# Fitting a nanobody to YybR

The surface covered on the putative HTH-type transcriptional regulator YybR combines a proline-containing loop, neighboring strand residues and a helix face with nonpolar side chains beside a glutamate. The binder is a 112-residue nanobody, numbered sequentially rather than by an antibody scheme. All structures and outcomes here are computed predictions, not laboratory measurements.

Target: MGSDMKVTFDPVTTILREIDRSQETSGEAPCPVRDVLDRTGDKWSVQVLLRLAPKPERFNALLRSVSGISQRMLTVTLKGLERDGLVERTVFDTRPPSVEYTLTPLGASLIEHLAALANWAIKNEPQISKNRAAYDNEAPAP

Starting binder: EVQLVESGGGLVQAGGSLRLSCVASGIGASLKHMAWYRQPPGNERDWVATIIGGLIAYADSVKGRFTVSRDNAKNTLYLQMNSLEPEDTATYYCWDQNRKIWGQGTLVTVSS

Each mutant is built on and compared with the incumbent, the best design so far. Residues belong to the binder unless labelled as the target's.

## 1. Gly53Ser/Leu55Ile

Problem: In CDR2, Gly53 grazes target Glu112, and Leu55 has no steady partner. What is the predicted effect of these substitutions on binding?

Solution: Strongly negative. No reliable pose emerges, and the sparse original contacts do not explain why.

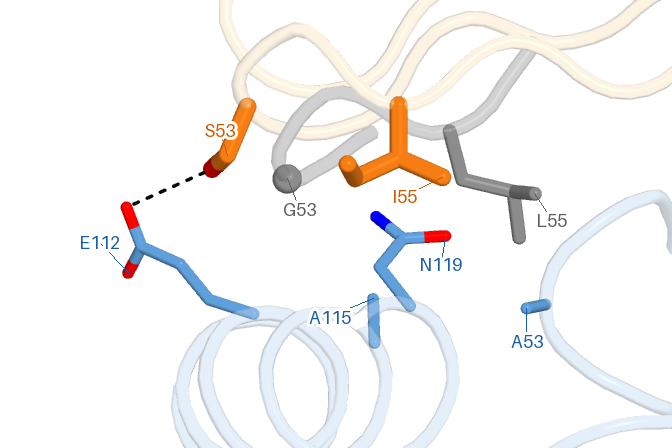
Gly53Ser/Leu55Ile near target Glu112 and Ala115, with old side chains gray, new ones orange and target residues blue. Here and below, any dashes link polar atoms that lie close in one sampled model; the discussion ignores those that don't recur across predictions.

## 2. His33Phe/Gly53Lys

Problem: His33 in CDR1 rests against target Ala108, while Gly53 brushes target Glu112. Does this pair weaken the predicted interaction?

Solution: Yes, greatly, leaving no credible pose. Phenylalanine lacks histidine's hydrogen-bonding ability, which may matter, but either substitution could be responsible.

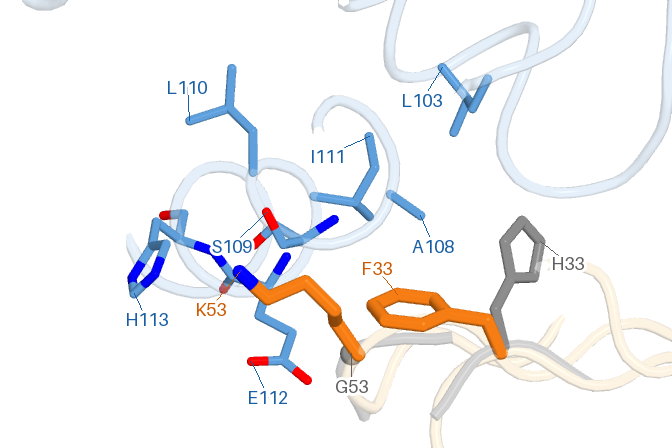
His33Phe/Gly53Lys overlaid on the earlier pose, near target Ala108 and Glu112.

## 3. Thr50Asn/Ala57Pro

Problem: Both CDR2 residues touch target Pro54, and Thr50 hydrogen-bonds to its backbone. Is the mutant expected to engage more strongly?

Solution: No, less strongly. The pose shifts: Pro57 still meets target Pro54, but Asn50 only skims target Pro56 and Thr102. Position 50 and framework Trp47 both lose their bonds to target Pro54. That probably outweighs new hydrogen bonds from His33 to target Leu103 and Tyr37 to target Glu100.

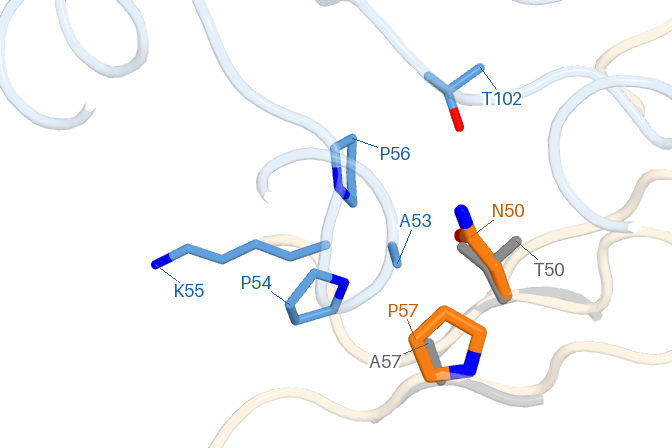
Thr50Asn/Ala57Pro near target Pro54 and Pro56, with the old binder overlaid on the new pose.

## 4. Thr50Arg/Ile52Val

Problem: Thr50 holds target Pro54, while Ile52 in CDR2 lies against target Ala53, Ala108 and Ile111. How is predicted binding affected?

Solution: Very negatively, with no dependable pose. Arginine may crowd the target loop, and valine offers less nonpolar surface.

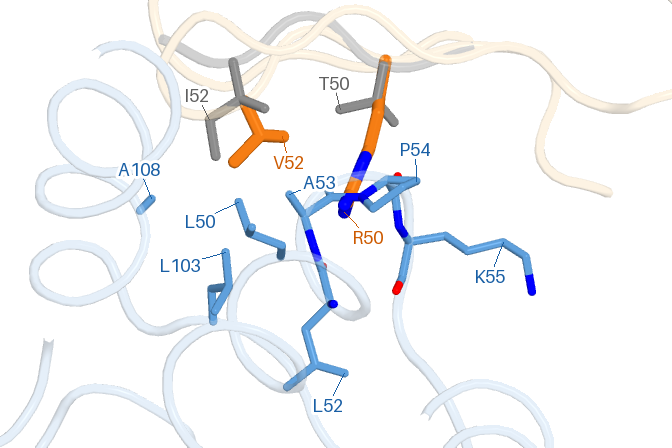
Thr50Arg/Ile52Val overlaid on the earlier pose, near target Pro54 and Ala108.

## 5. Thr50Ser/Ile52Ser

Problem: The same two residues, spanning the target's loop and helix, become serines. Does the modelled interaction weaken?

Solution: Yes, sharply, and the binder cannot be placed confidently. Serine preserves threonine's hydroxyl, so lost nonpolar packing is a plausible cause.

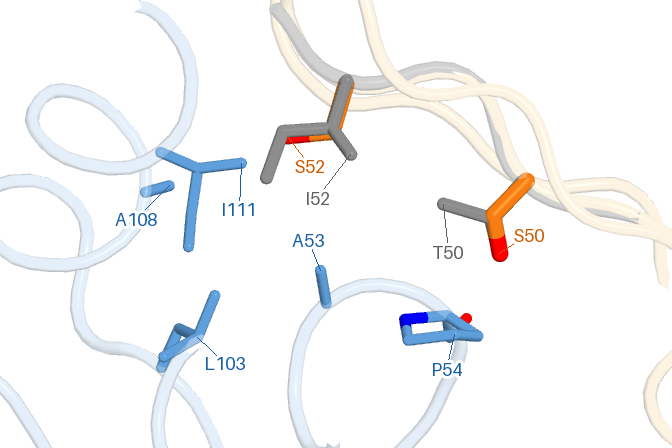
Thr50Ser/Ile52Ser overlaid on the earlier pose, near target Pro54 and Ile111.

## 6. Leu55Ala/Ala57Val/Asn98Ser

Problem: Leu55 lacks a steady contact, Ala57 meets target Pro54, and Asn98 in CDR3 meets target Pro105. Is stronger engagement predicted?

Solution: No, far weaker, without a reliable pose. Branched valine may fit poorly against the loop, though the three effects cannot be separated.

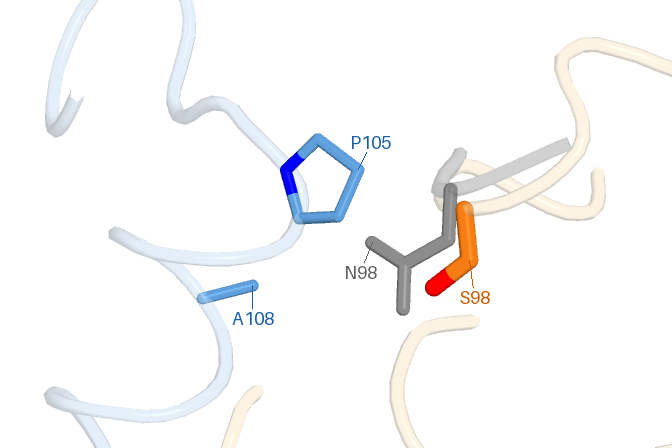
Asn98Ser overlaid on the earlier pose, near target Pro105 and Ala108.

## 7. Gly54Ser/Ala57Met

Problem: Gly54 in CDR2 has no consistent partner, and Ala57 touches target Pro54. What is the effect on computed binding?

Solution: Positive, and this mutant becomes the incumbent. Met57 covers target Ala53 and Pro54, while Ser54 grazes target Glu112, although Ile52 loses target Ile111. Methionine's flexible nonpolar reach may explain the gain, but neither substitution is tested alone.

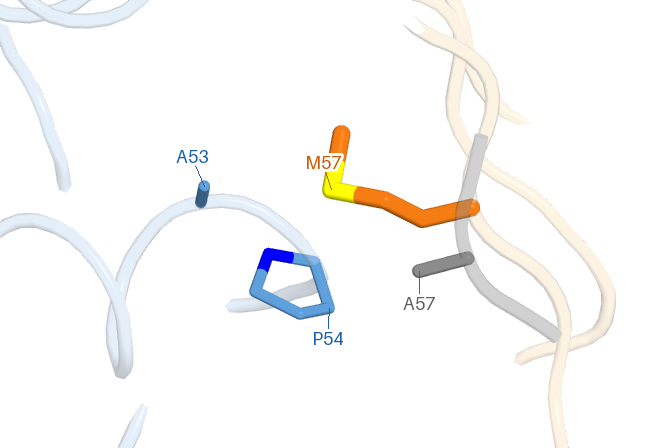
Ala57Met beside target Ala53 and Pro54.

## 8. Ile52Ala/Gly53Phe/Ser54Asp

Problem: Ile52 contacts target Ala53 and Ala108, while Gly53 and Ser54 skim target Glu112. Does this trio weaken the predicted interaction?

Solution: Yes, severely. Phe53 lies against target Ala108, Ser109 and Glu112, but Ala52 and Asp54 make no lasting contact. Alanine is probably too short, and aspartate may repel the glutamate.

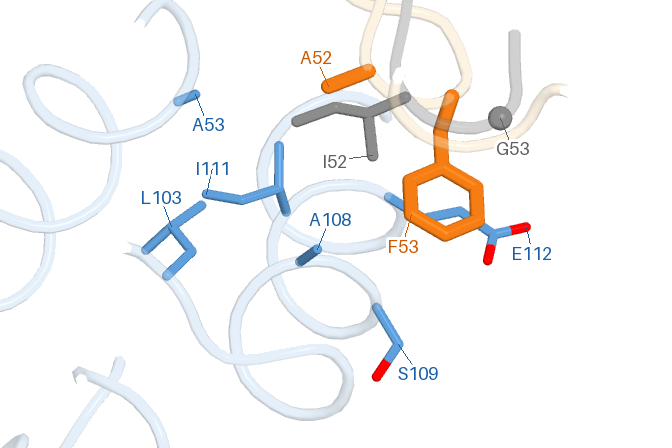
Ile52Ala/Gly53Phe near target Ala108, Ser109 and Glu112.

## 9. Ile52Lys/Gly53Pro/Leu55Thr

Problem: Ile52 touches target Ala53 and Ala108, and Gly53 brushes target Glu112. In this incumbent, Leu55 lies along target Ile111, Glu112 and Ala115. Is tighter engagement expected?

Solution: No, much looser, with no convincing pose. Lysine may bury a charge in a nonpolar patch, while proline could distort CDR2.

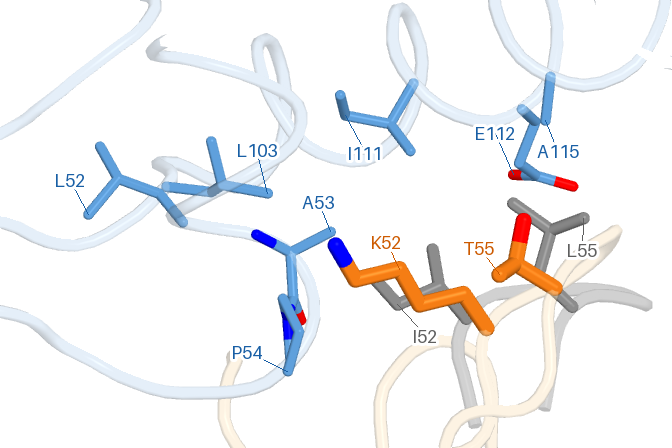
Ile52Lys/Leu55Thr overlaid on the earlier pose, near target Ala53, Ile111 and Ala115.

## 10. Leu55Ile/Gln97Thr

Problem: Leu55 covers target Ile111, Glu112 and Ala115, while Gln97 in CDR3 just reaches target Thr102 and Leu103. What is the predicted effect?

Solution: Neutral, so the incumbent stays. Ile55 keeps target Glu112 and Ala115, and Thr97 has no steady partner. The lost contacts appear dispensable here.

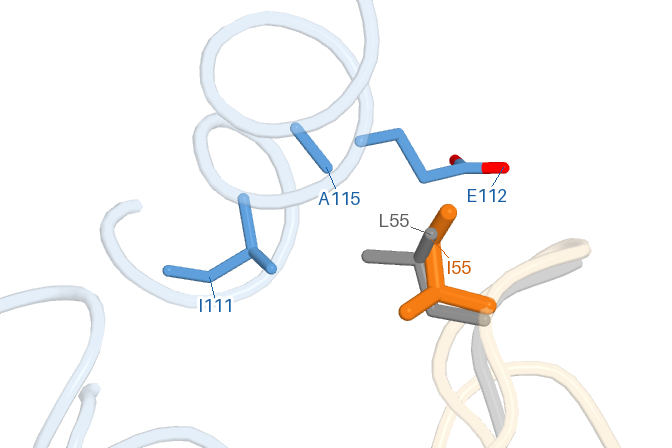
Leu55Ile beside target Ile111, Glu112 and Ala115.

## 11. Met57Leu/Asn98Ile

Problem: Met57 rests on target Ala53 and Pro54, and Asn98 on target Pro105. Does the modelled interaction weaken?

Solution: Yes, it weakens. Both replacements keep those partners, but Leu55 loses target Ile111. The contacts otherwise explain little.

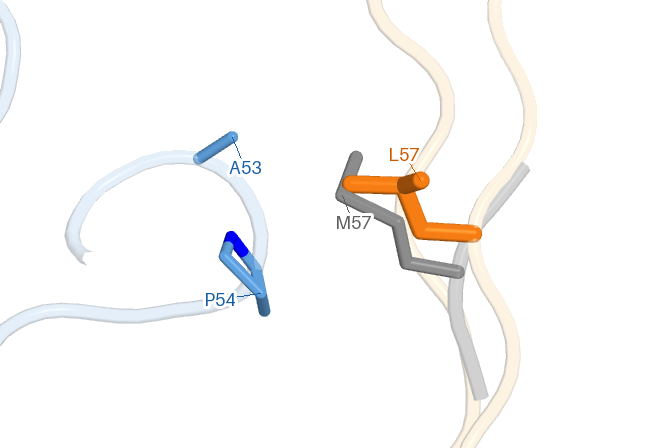
Met57Leu beside target Ala53 and Pro54.

## 12. His33Tyr/Ile52Leu/Met57Ala

Problem: His33 grazes target Ala53 and Ala108, Ile52 presses against both, and Met57 covers target Ala53 and Pro54. Is the mutant predicted to engage more strongly?

Solution: No, far less strongly, and no trustworthy pose appears. Shortening residue 57 may sacrifice loop packing, but this mutant cannot assign blame.

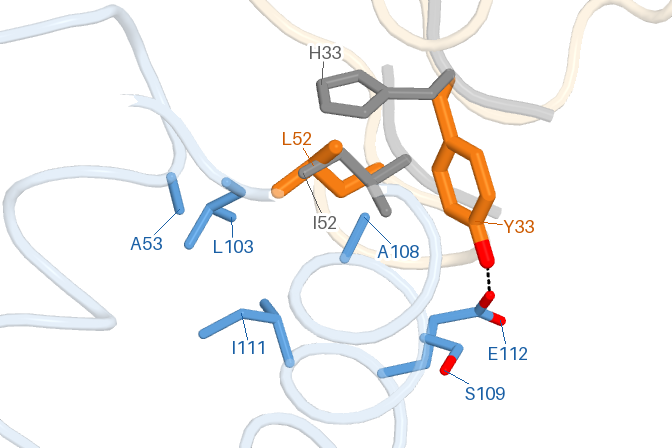
His33Tyr/Ile52Leu near target Ala53, Leu103 and Ala108.

## 13. Met57Ser/Asn98Phe

Problem: Met57 spans target Ala53 and Pro54, and Asn98 touches target Pro105. What is the effect on predicted binding?

Solution: Negative. Phe98 spreads across target Thr104, Pro105 and Ala108, but Ser57 retains only target Pro54, and Leu55 loses target Ile111. The added aromatic surface apparently cannot compensate.

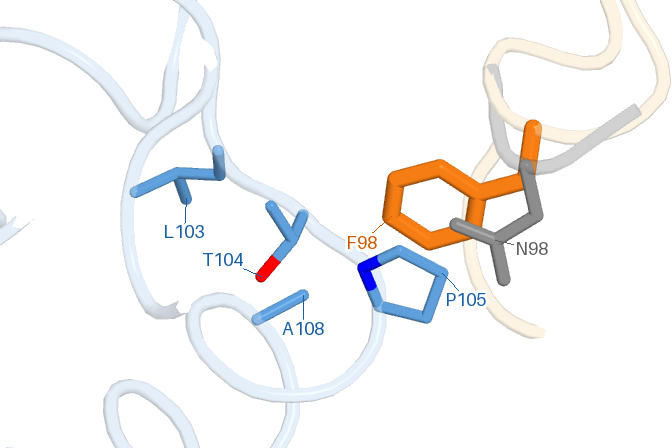
Asn98Phe beside target Thr104, Pro105 and Ala108.

## 14. Gly53Tyr/Ser54Arg

Problem: Both original residues lightly touch target Glu112. Does enlarging them weaken the computed interaction?

Solution: No, it is essentially unaffected, and the incumbent stays. Tyr53 meets target Ala108 and Ser109, Arg54 forms a salt bridge with target Glu112, and His33 gains target Leu103. The cost of desolvating and ordering large side chains may cancel these gains.

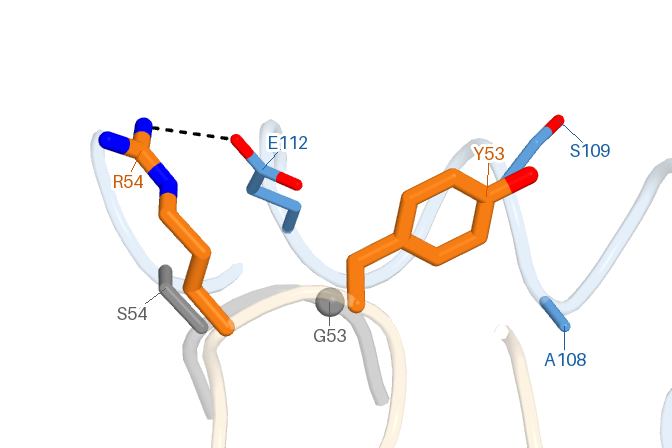
Gly53Tyr/Ser54Arg beside target Ala108, Ser109 and Glu112.

## 15. Lys32Tyr/His33Tyr/Ile52Leu

Problem: Lys32 in CDR1 has no steady partner. His33 skims target Ala53 and Ala108, where Ile52 also rests. Is stronger engagement predicted?

Solution: Yes, and all three substitutions carry forward. Tyr32 hydrogen-bonds to target Glu112. Tyr33 bonds to the backbone of target Leu52 and Ala53 while lying against target Ala53, Leu103 and Ala108. Binder Leu52 reaches target Ala53, Ala108 and Ile111.

Tyrosine's ring and hydroxyl plausibly suit this mix of nonpolar surface and exposed backbone. Mutant 12 shares His33Tyr/Ile52Leu, so the difference lies with Tyr32, Met57 or both.

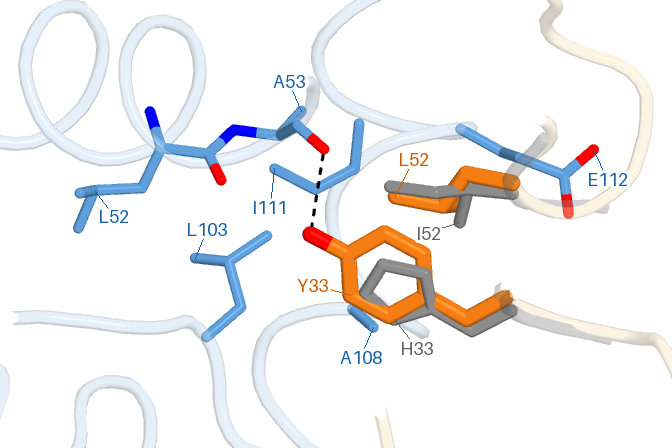
His33Tyr/Ile52Leu beside target Leu52, Ala53, Ala108 and Ile111.

## 16. Thr50Tyr/Leu52Met/Lys100His

Problem: Thr50 bonds to target Pro54, binder Leu52 covers target Ala53, Ala108 and Ile111, and Lys100 in CDR3 grazes target Glu88 and Thr102. What is the predicted effect?

Solution: Strongly negative, leaving no reliable pose. Tyrosine may be too bulky for threonine's site, though the other substitutions could contribute.

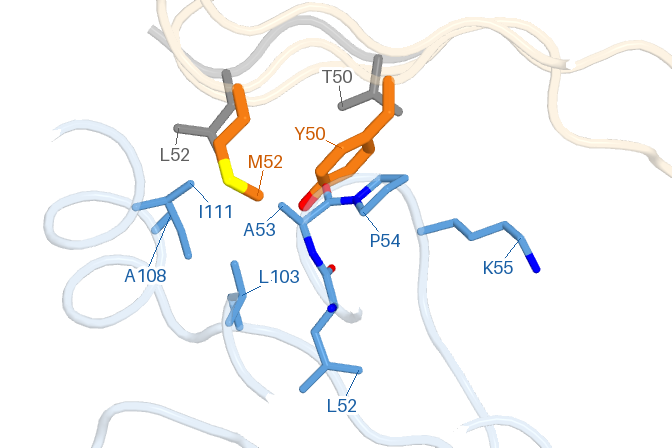
Thr50Tyr/Leu52Met overlaid on the earlier pose, near target Pro54 and Ala108.

## 17. Gly53Leu/Ser54Ile

Problem: Gly53 brushes target Glu112, to which Ser54 now hydrogen-bonds through both backbone and side chain. Does the modelled interaction weaken?

Solution: Yes, greatly. Both replacements bond to target Glu112 through their backbones, and binder Leu52 gains contact with it. However, serine's hydroxyl is gone, Tyr32 loses its hydrogen bond, and Tyr33 loses its bond to target Leu52 and its packing against target Ala53. Disruption of this network is the likely cause.

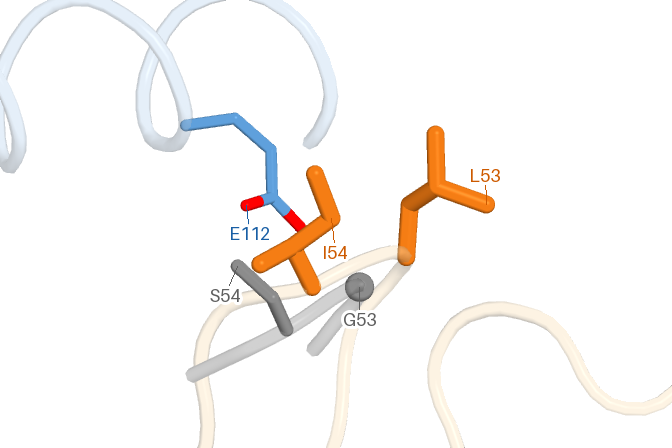
Gly53Leu/Ser54Ile beside target Glu112.

## What the target wants

The best design is mutant 15, carrying Lys32Tyr/His33Tyr/Ile52Leu/Gly54Ser/Ala57Met. It is predicted to be far better than the start, with moderate confidence in its interface.

Final binder: EVQLVESGGGLVQAGGSLRLSCVASGIGASLYYMAWYRQPPGNERDWVATILGSLIMYADSVKGRFTVSRDNAKNTLYLQMNSLEPEDTATYYCWDQNRKIWGQGTLVTVSS

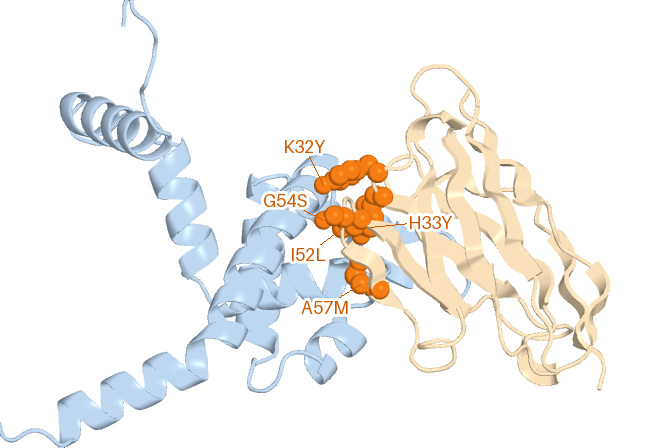
The final complex, with the target pale blue, the binder pale orange and substituted side chains as orange spheres.

At the target loop, the predictions favor keeping Trp47 and Thr50 hydrogen-bonded to the backbone of target Pro54, with flexible, nonpolar Met57 alongside. Along the helix, they favor leucine or isoleucine at binder positions 52 and 55, Tyr33 for both packing and backbone bonds, and hydroxyl donors at 32 and 54 facing target Glu112. Asn98 covers target Pro105, and no mutant replacing it improves.

The predictions disfavor replacing Thr50, shrinking or charging residue 52, shortening Met57, and putting acidic or bulky nonpolar side chains at 54. Because substitutions always come in groups, these preferences remain inferences. Extra contacts, even a salt bridge, do not guarantee better predicted binding.